# Antibody recognition of stage V sporulation protein S

The target is stage V sporulation protein S, a small bacterial protein associated with spore formation. Its site is a helical surface, addressed here by the paired heavy and light variable domains of an antibody.

Target sequence: MSIKSEILKVSSESNPNSLAGAIAAVVKEGREAEVQAIGAGAVNQAVKAVAIARGYVAPYGMDLVCVPGFKKLELDDGIRTAMVLIVGRR

Starting antibody: VH: QVQLVQSGSELKKPGASVRISCKASGYTITDEVMNWVRQAPGQGLEWMGWIYRSKSNSTYAQAFTGRFVFSLDTSVNTAYLQINSLEAGDTAVYYCARPGGPDPFTFGYWGQGTLVTVSS VL: QSALTQPPSASGSPGQSVTISCTGTSSDDVFITGASWYQQHPGSAPKLIIYEDSKRPSGVPDRFSGSKSGNTASLTVSGLQAEDEADYYCSSLDVNLVVVFGGGTKLTVL

Predicted complex (target, then binder):
């Protein structure tokens, strides 16, 4: 099985619990999650999801960290700057 | 098919001990967190804690520290709940439960429950 | 007592809809994870019917739906049937990683 990062796109409407489930599943498979958020609301949901995912993986002896950065994304309405959280286990 | 089958009902006197078994099939018991849940007669559900892979990796809710002990026997794919120094207040149905998905605290699979009656 | 508050009972007639609420305390330390709902018939183990606020496990009819707004989760049972008469519990994980169950709601089908 190849190891790949998984891209998870987030909006201000995203459910942090569902996103946390996706993050936890990716990390339990030994992969990293690339969480992409544009705007303050989406960033809030992304950070909440990471905090929740840490709880989901804690019983399994995993500790998650995220590294924030920026990425320019080509969207239908032009190029936008996203906050990107790279989530993986320490 | 994941299944959790628990041992039968128990009638005990105060001060005795009881050990409830929860035999797993359809998966290897060390691959997933096992939770225990208590339900006193006519009452709601109460989370007791979890075990993952070994006795040394267990967490107990505050009310269940001391007399309650989780363990596993991997050779028979079975989880155990031991209750020592039984009290009348320990009368309840005890469930084992495990996750169905990535949230280990949302229980997709349940044992059928084991009634423990402590008669004073 | 429980950080999740449910009404002790709810009722409806066959074919109608009933909504059961589950409200966290006013603190920020409740509903850290998504709301789950369990159905329990007398003498039986609980059965997961809703997780992550609104998702249904395989085999759960779509007449069971869930939602959450703020610190209140809701379970709606539409097209009520006699078999829906059961106790219903909401659940979530608090900030201390403690699983919390609501006190339960007895649903009666009239």
């Amino acid at each position: 099985m190849s190891i790949k990062s998984e891209i998870l796109k987030v909006s201000s409407e995203s459910n942090p619990n569902s996103l946390a489930g996706a993050i936890a599943a990716v990390v339990k498979e030994g992969r990293e999650a690339e969480v992409q958020a544009i705007g303050a609301g989406a960033v809030n949901q992304a950070v909440k999801a990471v905090a929740i995912a840490r709880g989901y993986v804690a019983p399994y002896g995993m500790d998650l960290v995220c590294v924030p950065g920026f990425k320019k994304l080509e969207l239908d309405d032009g190029i936008r700057t996203a906050m990107v959280l790279i989530v993986g286990r320490r | 098919q994941v299944q959790l089958v628990q041992s039968g009902s128990e009638l005990k006197k105060p001060g005795a001990s009881v050990r409830i078994s929860c035999k797993a099939s359809g998966y290897t018991i060390t691959d997933e967190v096992m939770n225990w849940v208590r339900q006193a007669p006519g009452q709601g559900l109460e989370w007791m804690g979890w075990i993952y892979r070994s006795k040394s990796n267990s967490t107990y809710a505050q009310a269940f520290t001391g007399r309650f002990v989780f363990s596993l026997d991997t050779s028979v794919n079975t989880a155990y709940l031991q209750i020592n120094s039984l009290e009348a207040g320990d009368t309840a149905v005890y469930y084992c439960a495990r996750p169905g998905g990535p949230d280990p605290f949302t229980f997709g699979y349940w044992g059928q429950g084991t009634l423990v009656t402590v008669s004073s | 007592q429980s950080a999740l508050t449910q009404p002790p009972s709810a009722s409806g007639s066959p074919g109608q809809s009933v909504t059961i609420s589950c409200t966290g305390t006013s603190s920020d330390d409740v509903f850290i994870t998504g709301a789950s709902w369990y159905q329990q018939h007398p003498g039986s183990a609980p059965k997961l019917i809703i997780y992550e606020d609104s998702k249904r496990p395989s085999g759960v009819p779509d007449r069971f739906s869930g939602s959450k707004s703020g610190n209140t989760a809701s379970l709606t049972v539409s097209g009520l049937q006699a078999e829906d008469e059961a106790d219903y519990y909401c659940s979530s994980l608090d900030v201390n990683l403690v699983v919390v169950f609501g006190g339960g709601t007895k649903l009666t089908v009239l």

The site runs from polar Asn17 and Ser18, past the small residues Gly21, Ala24 and Ala25 and charged Lys28, to Ile52, Gly55, Tyr56, Pro59 and Tyr60. Target residues carry no prefix, while H: and L: mark the antibody's heavy and light chains, each numbered sequentially. All structures are computed, and effects on binding are inferred from those models rather than measured. Each candidate is built on the running best and compared with it.

## The contacts at Gly21 and Gly55

Isoleucine in place of H:Pro102, in the third heavy-chain loop, is predicted to be neutral. Proline rests against Gly21, whereas isoleucine also reaches Ala24, Ala25, Lys28 and Tyr56. A hydrocarbon side chain suits this largely nonpolar patch, yet the wider contact brings no clear advantage, and proline stays.

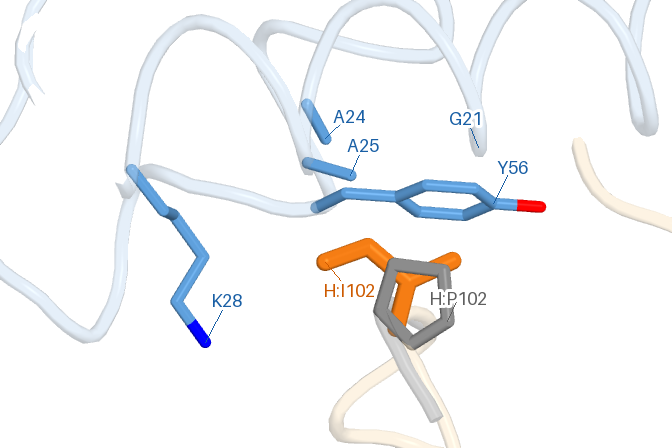
Isoleucine in place of H:Pro102 near Gly21, Ala24, Ala25, Lys28 and Tyr56, with the old side chain gray, the new one orange and the target blue. In every panel, a dashed line is a polar contact in that particular model; only those that persist from model to model count as bonds in the text.

Glutamate in place of L:Leu97, in the third light-chain loop, is expected to make little difference. Leucine lies against Gly55, which glutamate only grazes. Elsewhere, H:Glu32 trades its packing on Tyr60 for a salt bridge to Lys28, and L:Lys55 gains a hydrogen bond to Ser18. These changes may offset one another, and the substitution is not kept.

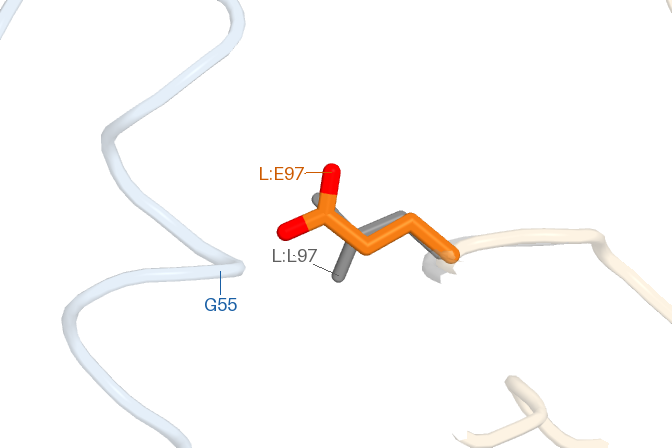
Glutamate in place of L:Leu97, beside Gly55.

## The heavy-chain loops across the helices

Alanine in place of H:Val33, together with leucine in place of L:Lys55, is predicted to be strongly deleterious. Originally the valine packs against Tyr60 and the lysine just brushes Ser18; afterwards, the complex cannot be modelled reliably. Alanine offers the ring less surface and leucine cannot hydrogen-bond through its side chain, but their effects cannot be separated. The pair is dropped.

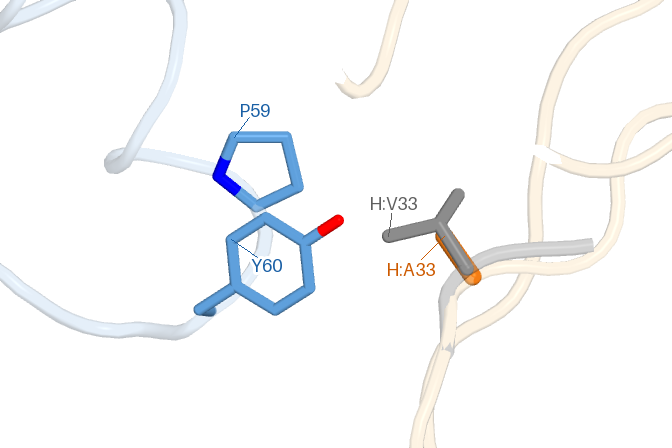
Alanine in place of H:Val33 near Pro59 and Tyr60, with the variant overlaid on the earlier design's pose.

Glutamate in place of H:Pro102 is expected to hurt badly. Proline's contact with Gly21 gives way to an uncertain binding arrangement. Since isoleucine is tolerated, loss of the proline ring is an unlikely explanation. More plausibly, a carboxylate is costly to bury against glycine and alanines, even with Lys28 nearby. Proline remains.

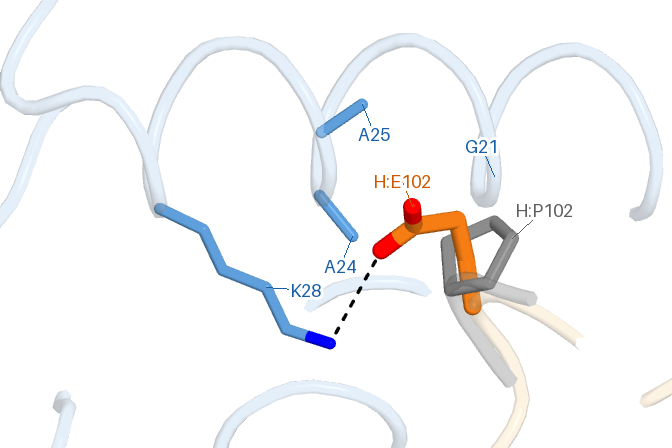
Glutamate in place of H:Pro102, with Gly21, Ala24, Ala25 and Lys28.

A candidate with tryptophan in place of H:Tyr52 and serine in place of H:Phe105 is expected to hurt binding. Tryptophan still packs on Tyr60, but serine gives up phenylalanine's contact with Pro59. H:Glu32 stops packing on Tyr60, and the hydrogen bonds from L:Gly34 to Asn17 and L:Glu52 to Ser18 disappear. New contacts from H:Pro102 to Tyr56 and L:Lys55 to Ser18 apparently do not compensate. Neither substitution can be blamed individually, and neither is kept.

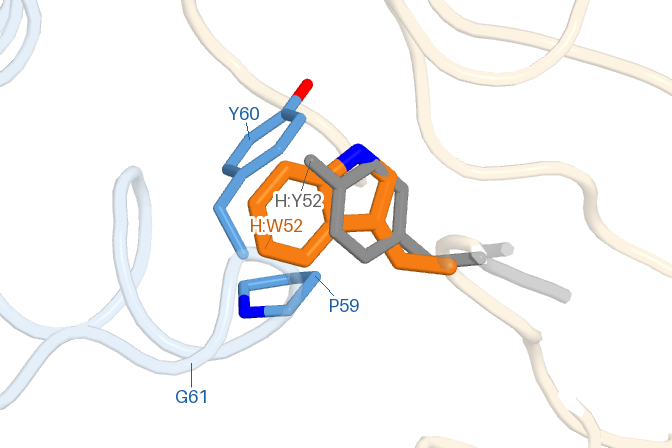
Tryptophan in place of H:Tyr52, near Pro59, Tyr60 and Gly61.

Leucine in place of H:Tyr52, in the second heavy-chain loop, is predicted to be highly deleterious. Tyrosine packs against Tyr60, while the leucine variant has no dependable docked structure. Leucine is branched and has no polar group, so hydrophobicity alone seems insufficient here. Tyrosine is retained.

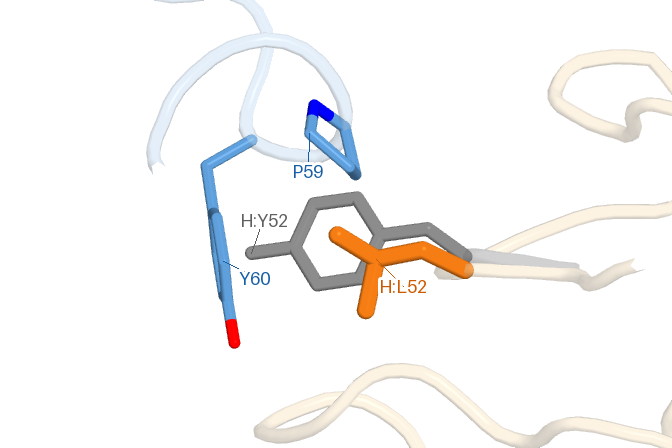
Leucine in place of H:Tyr52, near Pro59 and Tyr60.

## Tyr56 and the surrounding surface

Asparagine in place of H:Asp103 is predicted to be beneficial. Both residues pack against Tyr56, so the contacts alone do not explain the gain. Asparagine keeps nearly the same shape while shedding the charge, which may lower the cost of displacing water beside the ring. This candidate becomes the running best.

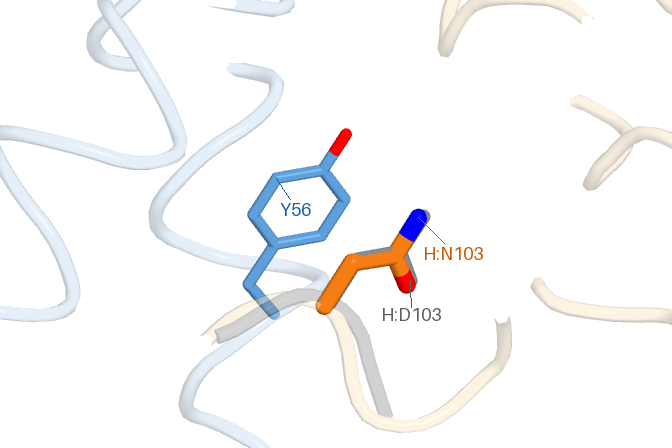
Asparagine in place of H:Asp103, beside Tyr56.

Valine in place of L:Leu97 is expected to hurt. Leucine reaches Gly55, but the shorter valine makes no consistent contact with the target. Glycine has no side chain to meet a partner halfway, so length may matter, which would fit the tolerance of the longer glutamate. Leucine stays.

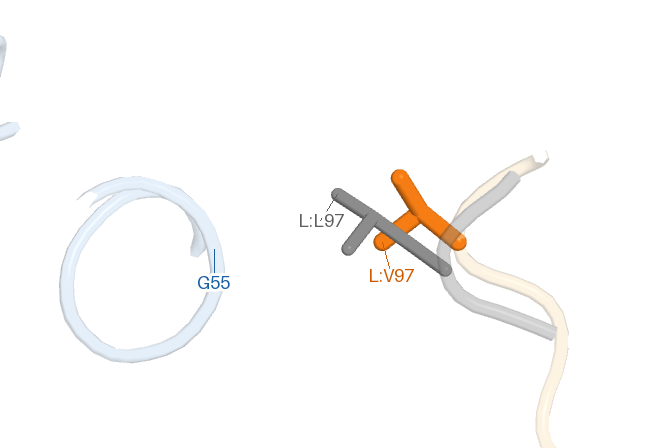
Valine in place of L:Leu97, with Gly55.

For leucine in place of H:Phe105, the predicted effect is deleterious. As with serine, the contact with Pro59 vanishes and H:Glu32 no longer packs on Tyr60. Aromatic faces commonly pair well with proline rings, and phenylalanine may also brace the neighbouring loops. It is retained.

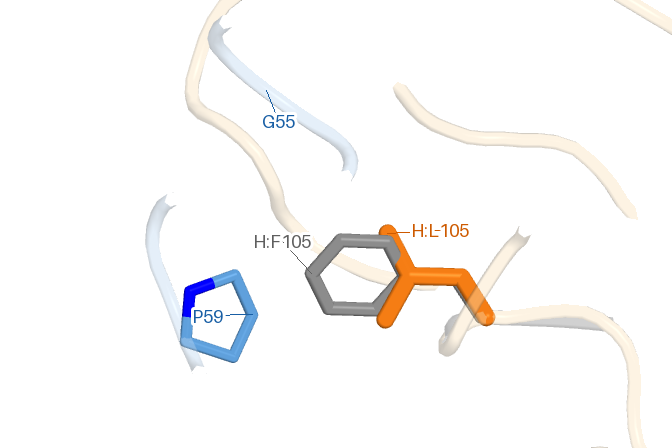
Leucine in place of H:Phe105, near Gly55 and Pro59.

## The light-chain edge at Asn17 and Ser18

Arginine in place of L:Lys55, in the second light-chain loop, should leave predicted binding about the same. Both long, positive side chains make only glancing contact with Ser18, so this peripheral position probably distinguishes little between them. The running best keeps lysine.

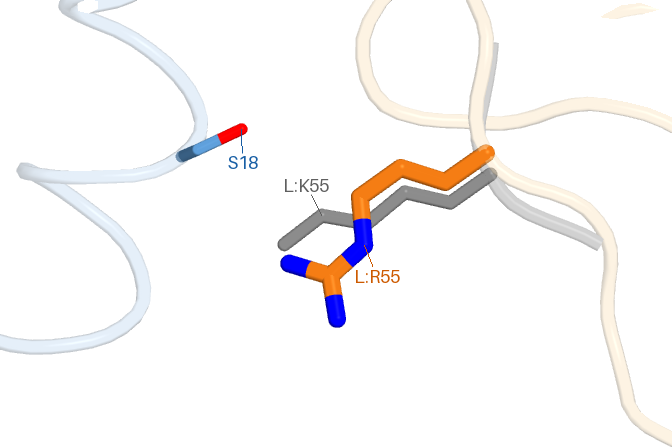
Arginine in place of L:Lys55, beside Ser18.

Aspartate in place of L:Thr33, in the first light-chain loop, is expected to help. Threonine packs on Ile52 and Tyr56 and makes a backbone hydrogen bond with the latter; aspartate keeps only the packing on Tyr56. L:Asp53 also loses its hydrogen bond to the target's Asn15. However, Asn17 gains a hydrogen bond from the L:Ile32 backbone and packing from L:Glu52. The benefit may therefore come from the loops settling around Asn17. Aspartate joins H:Asn103 in the running best.

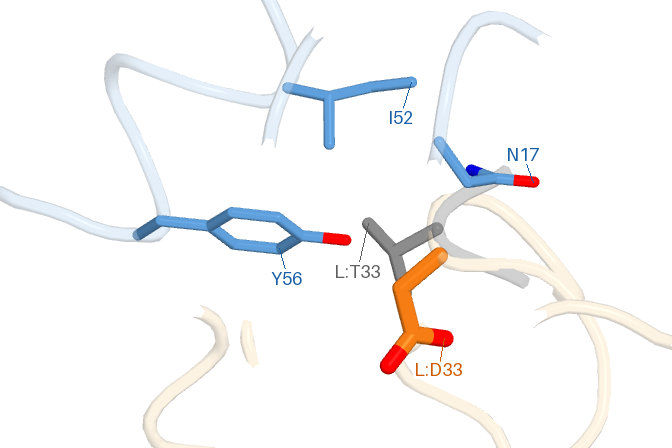
Aspartate in place of L:Thr33, with Asn17, Ile52 and Tyr56.

## Pro59, Tyr60 and the neighbouring alanine patch

Methionine in place of H:Val33, in the first heavy-chain loop, is predicted to be strongly deleterious. Valine packs on Tyr60, and methionine touches both Tyr60 and Pro59, so the added contact does not explain the loss. A long, flexible side chain may crowd a space that compact valine fits well. Valine stays.

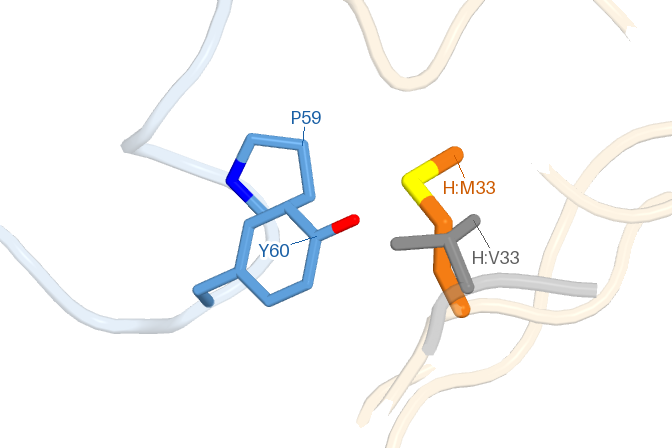
Methionine in place of H:Val33, beside Pro59 and Tyr60.

Isoleucine in place of H:Pro102, combined with valine in place of H:Thr106, is expected to help. Isoleucine extends proline's Gly21 contact to Ala24 and Ala25, while neither residue at H:106 steadily touches the target. Isoleucine alone is predicted to be neutral in the starting antibody, so the gain could reflect an indirect effect of valine, the substitutions adopted since, or their combination. Both enter the running best.

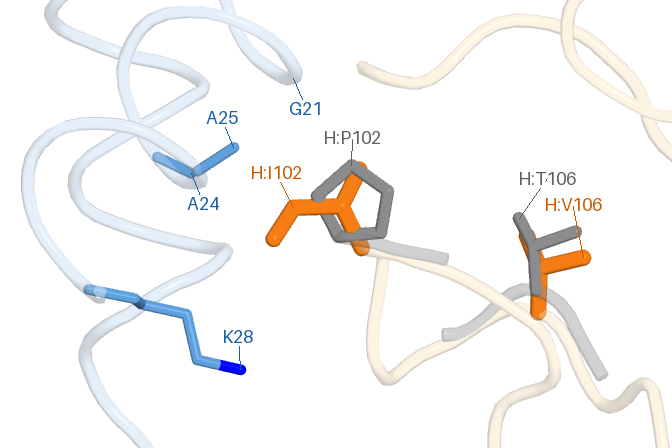
Isoleucine in place of H:Pro102 and valine in place of H:Thr106, with Gly21, Ala24, Ala25 and Lys28.

With glutamine in place of H:Tyr52, the prediction is neutral. Glutamine keeps tyrosine's contact with Tyr60 and adds Pro59. H:Val33 also reaches Pro59 and the L:Gly34 backbone bonds to Asn17, while H:Glu32 and H:Phe105 lose their packing on Tyr60 and Pro59, respectively. An aromatic ring thus appears dispensable at H:52. Unlike leucine, glutamine shares tyrosine's flat, polar end, which may matter. The running best is unchanged.

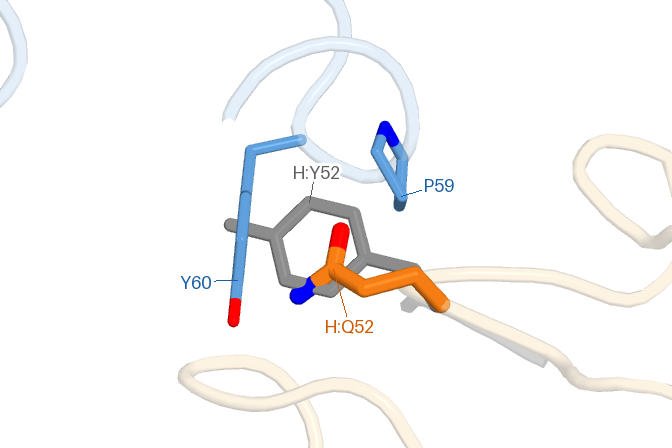
Glutamine in place of H:Tyr52, beside Pro59 and Tyr60.

Tyrosine in place of H:Val33, paired with methionine in place of L:Ile32, is expected to hurt severely. Beforehand, valine packs on Tyr60 and the isoleucine backbone bonds to Asn17; the variant yields no trustworthy placement. Crowding at H:33 would fit the result for methionine there, but the light-chain substitution may contribute too. Both are discarded.

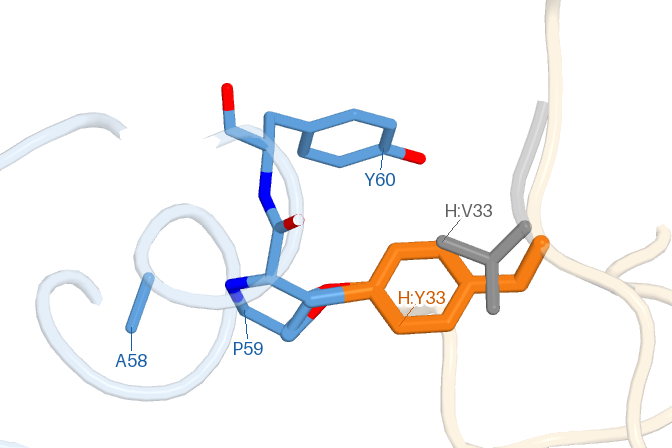
Tyrosine in place of H:Val33, near Ala58, Pro59 and Tyr60.

## The interface as a whole

The best design overall carries H:Ile102, H:Asn103, H:Val106 and L:Asp33. It is predicted to bind far better than the starting antibody, and its interface is modelled with confidence.

Final antibody: VH: QVQLVQSGSELKKPGASVRISCKASGYTITDEVMNWVRQAPGQGLEWMGWIYRSKSNSTYAQAFTGRFVFSLDTSVNTAYLQINSLEAGDTAVYYCARPGGINPFVFGYWGQGTLVTVSS VL: QSALTQPPSASGSPGQSVTISCTGTSSDDVFIDGASWYQQHPGSAPKLIIYEDSKRPSGVPDRFSGSKSGNTASLTVSGLQAEDEADYYCSSLDVNLVVVFGGGTKLTVL

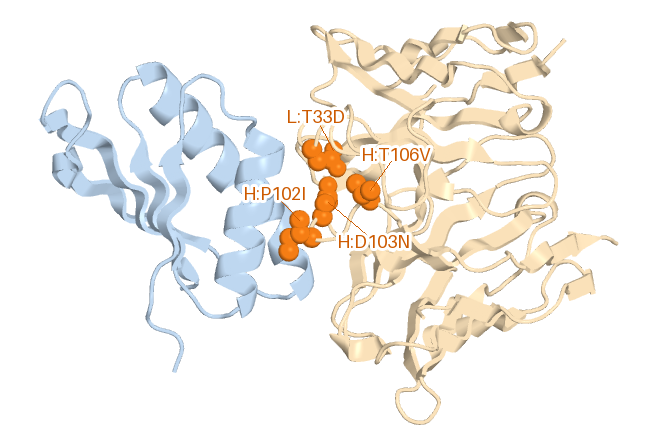
The final complex, with the target pale blue, the antibody pale orange and side chains that differ from the start as orange spheres.

The predictions favor close packing around Tyr56, Pro59 and Tyr60, all of which H:Pro104 touches. Tyr56 is best served by neutral H:Asn103, which hydrogen-bonds to it in the final model, alongside L:Asp33. Pro59 takes aromatic partners in H:Trp50 and H:Phe105, with H:Asn57 bonding to its backbone. Tyr60 takes a hydrogen bond from H:Glu32, compact valine at H:33, and tyrosine or glutamine at H:52.

Around this core, the models favor a nonpolar residue at H:102 facing Gly21 and the alanines, and a side chain at L:97 long enough to approach Gly55. The polar edge pairs Asn17 with the L:Ile32 backbone, and Ser18 with L:Glu52 and L:Lys55. The predictions argue against negative charge at H:102, leucine at H:52, smaller residues at H:105 or L:97, and departures from valine at H:33.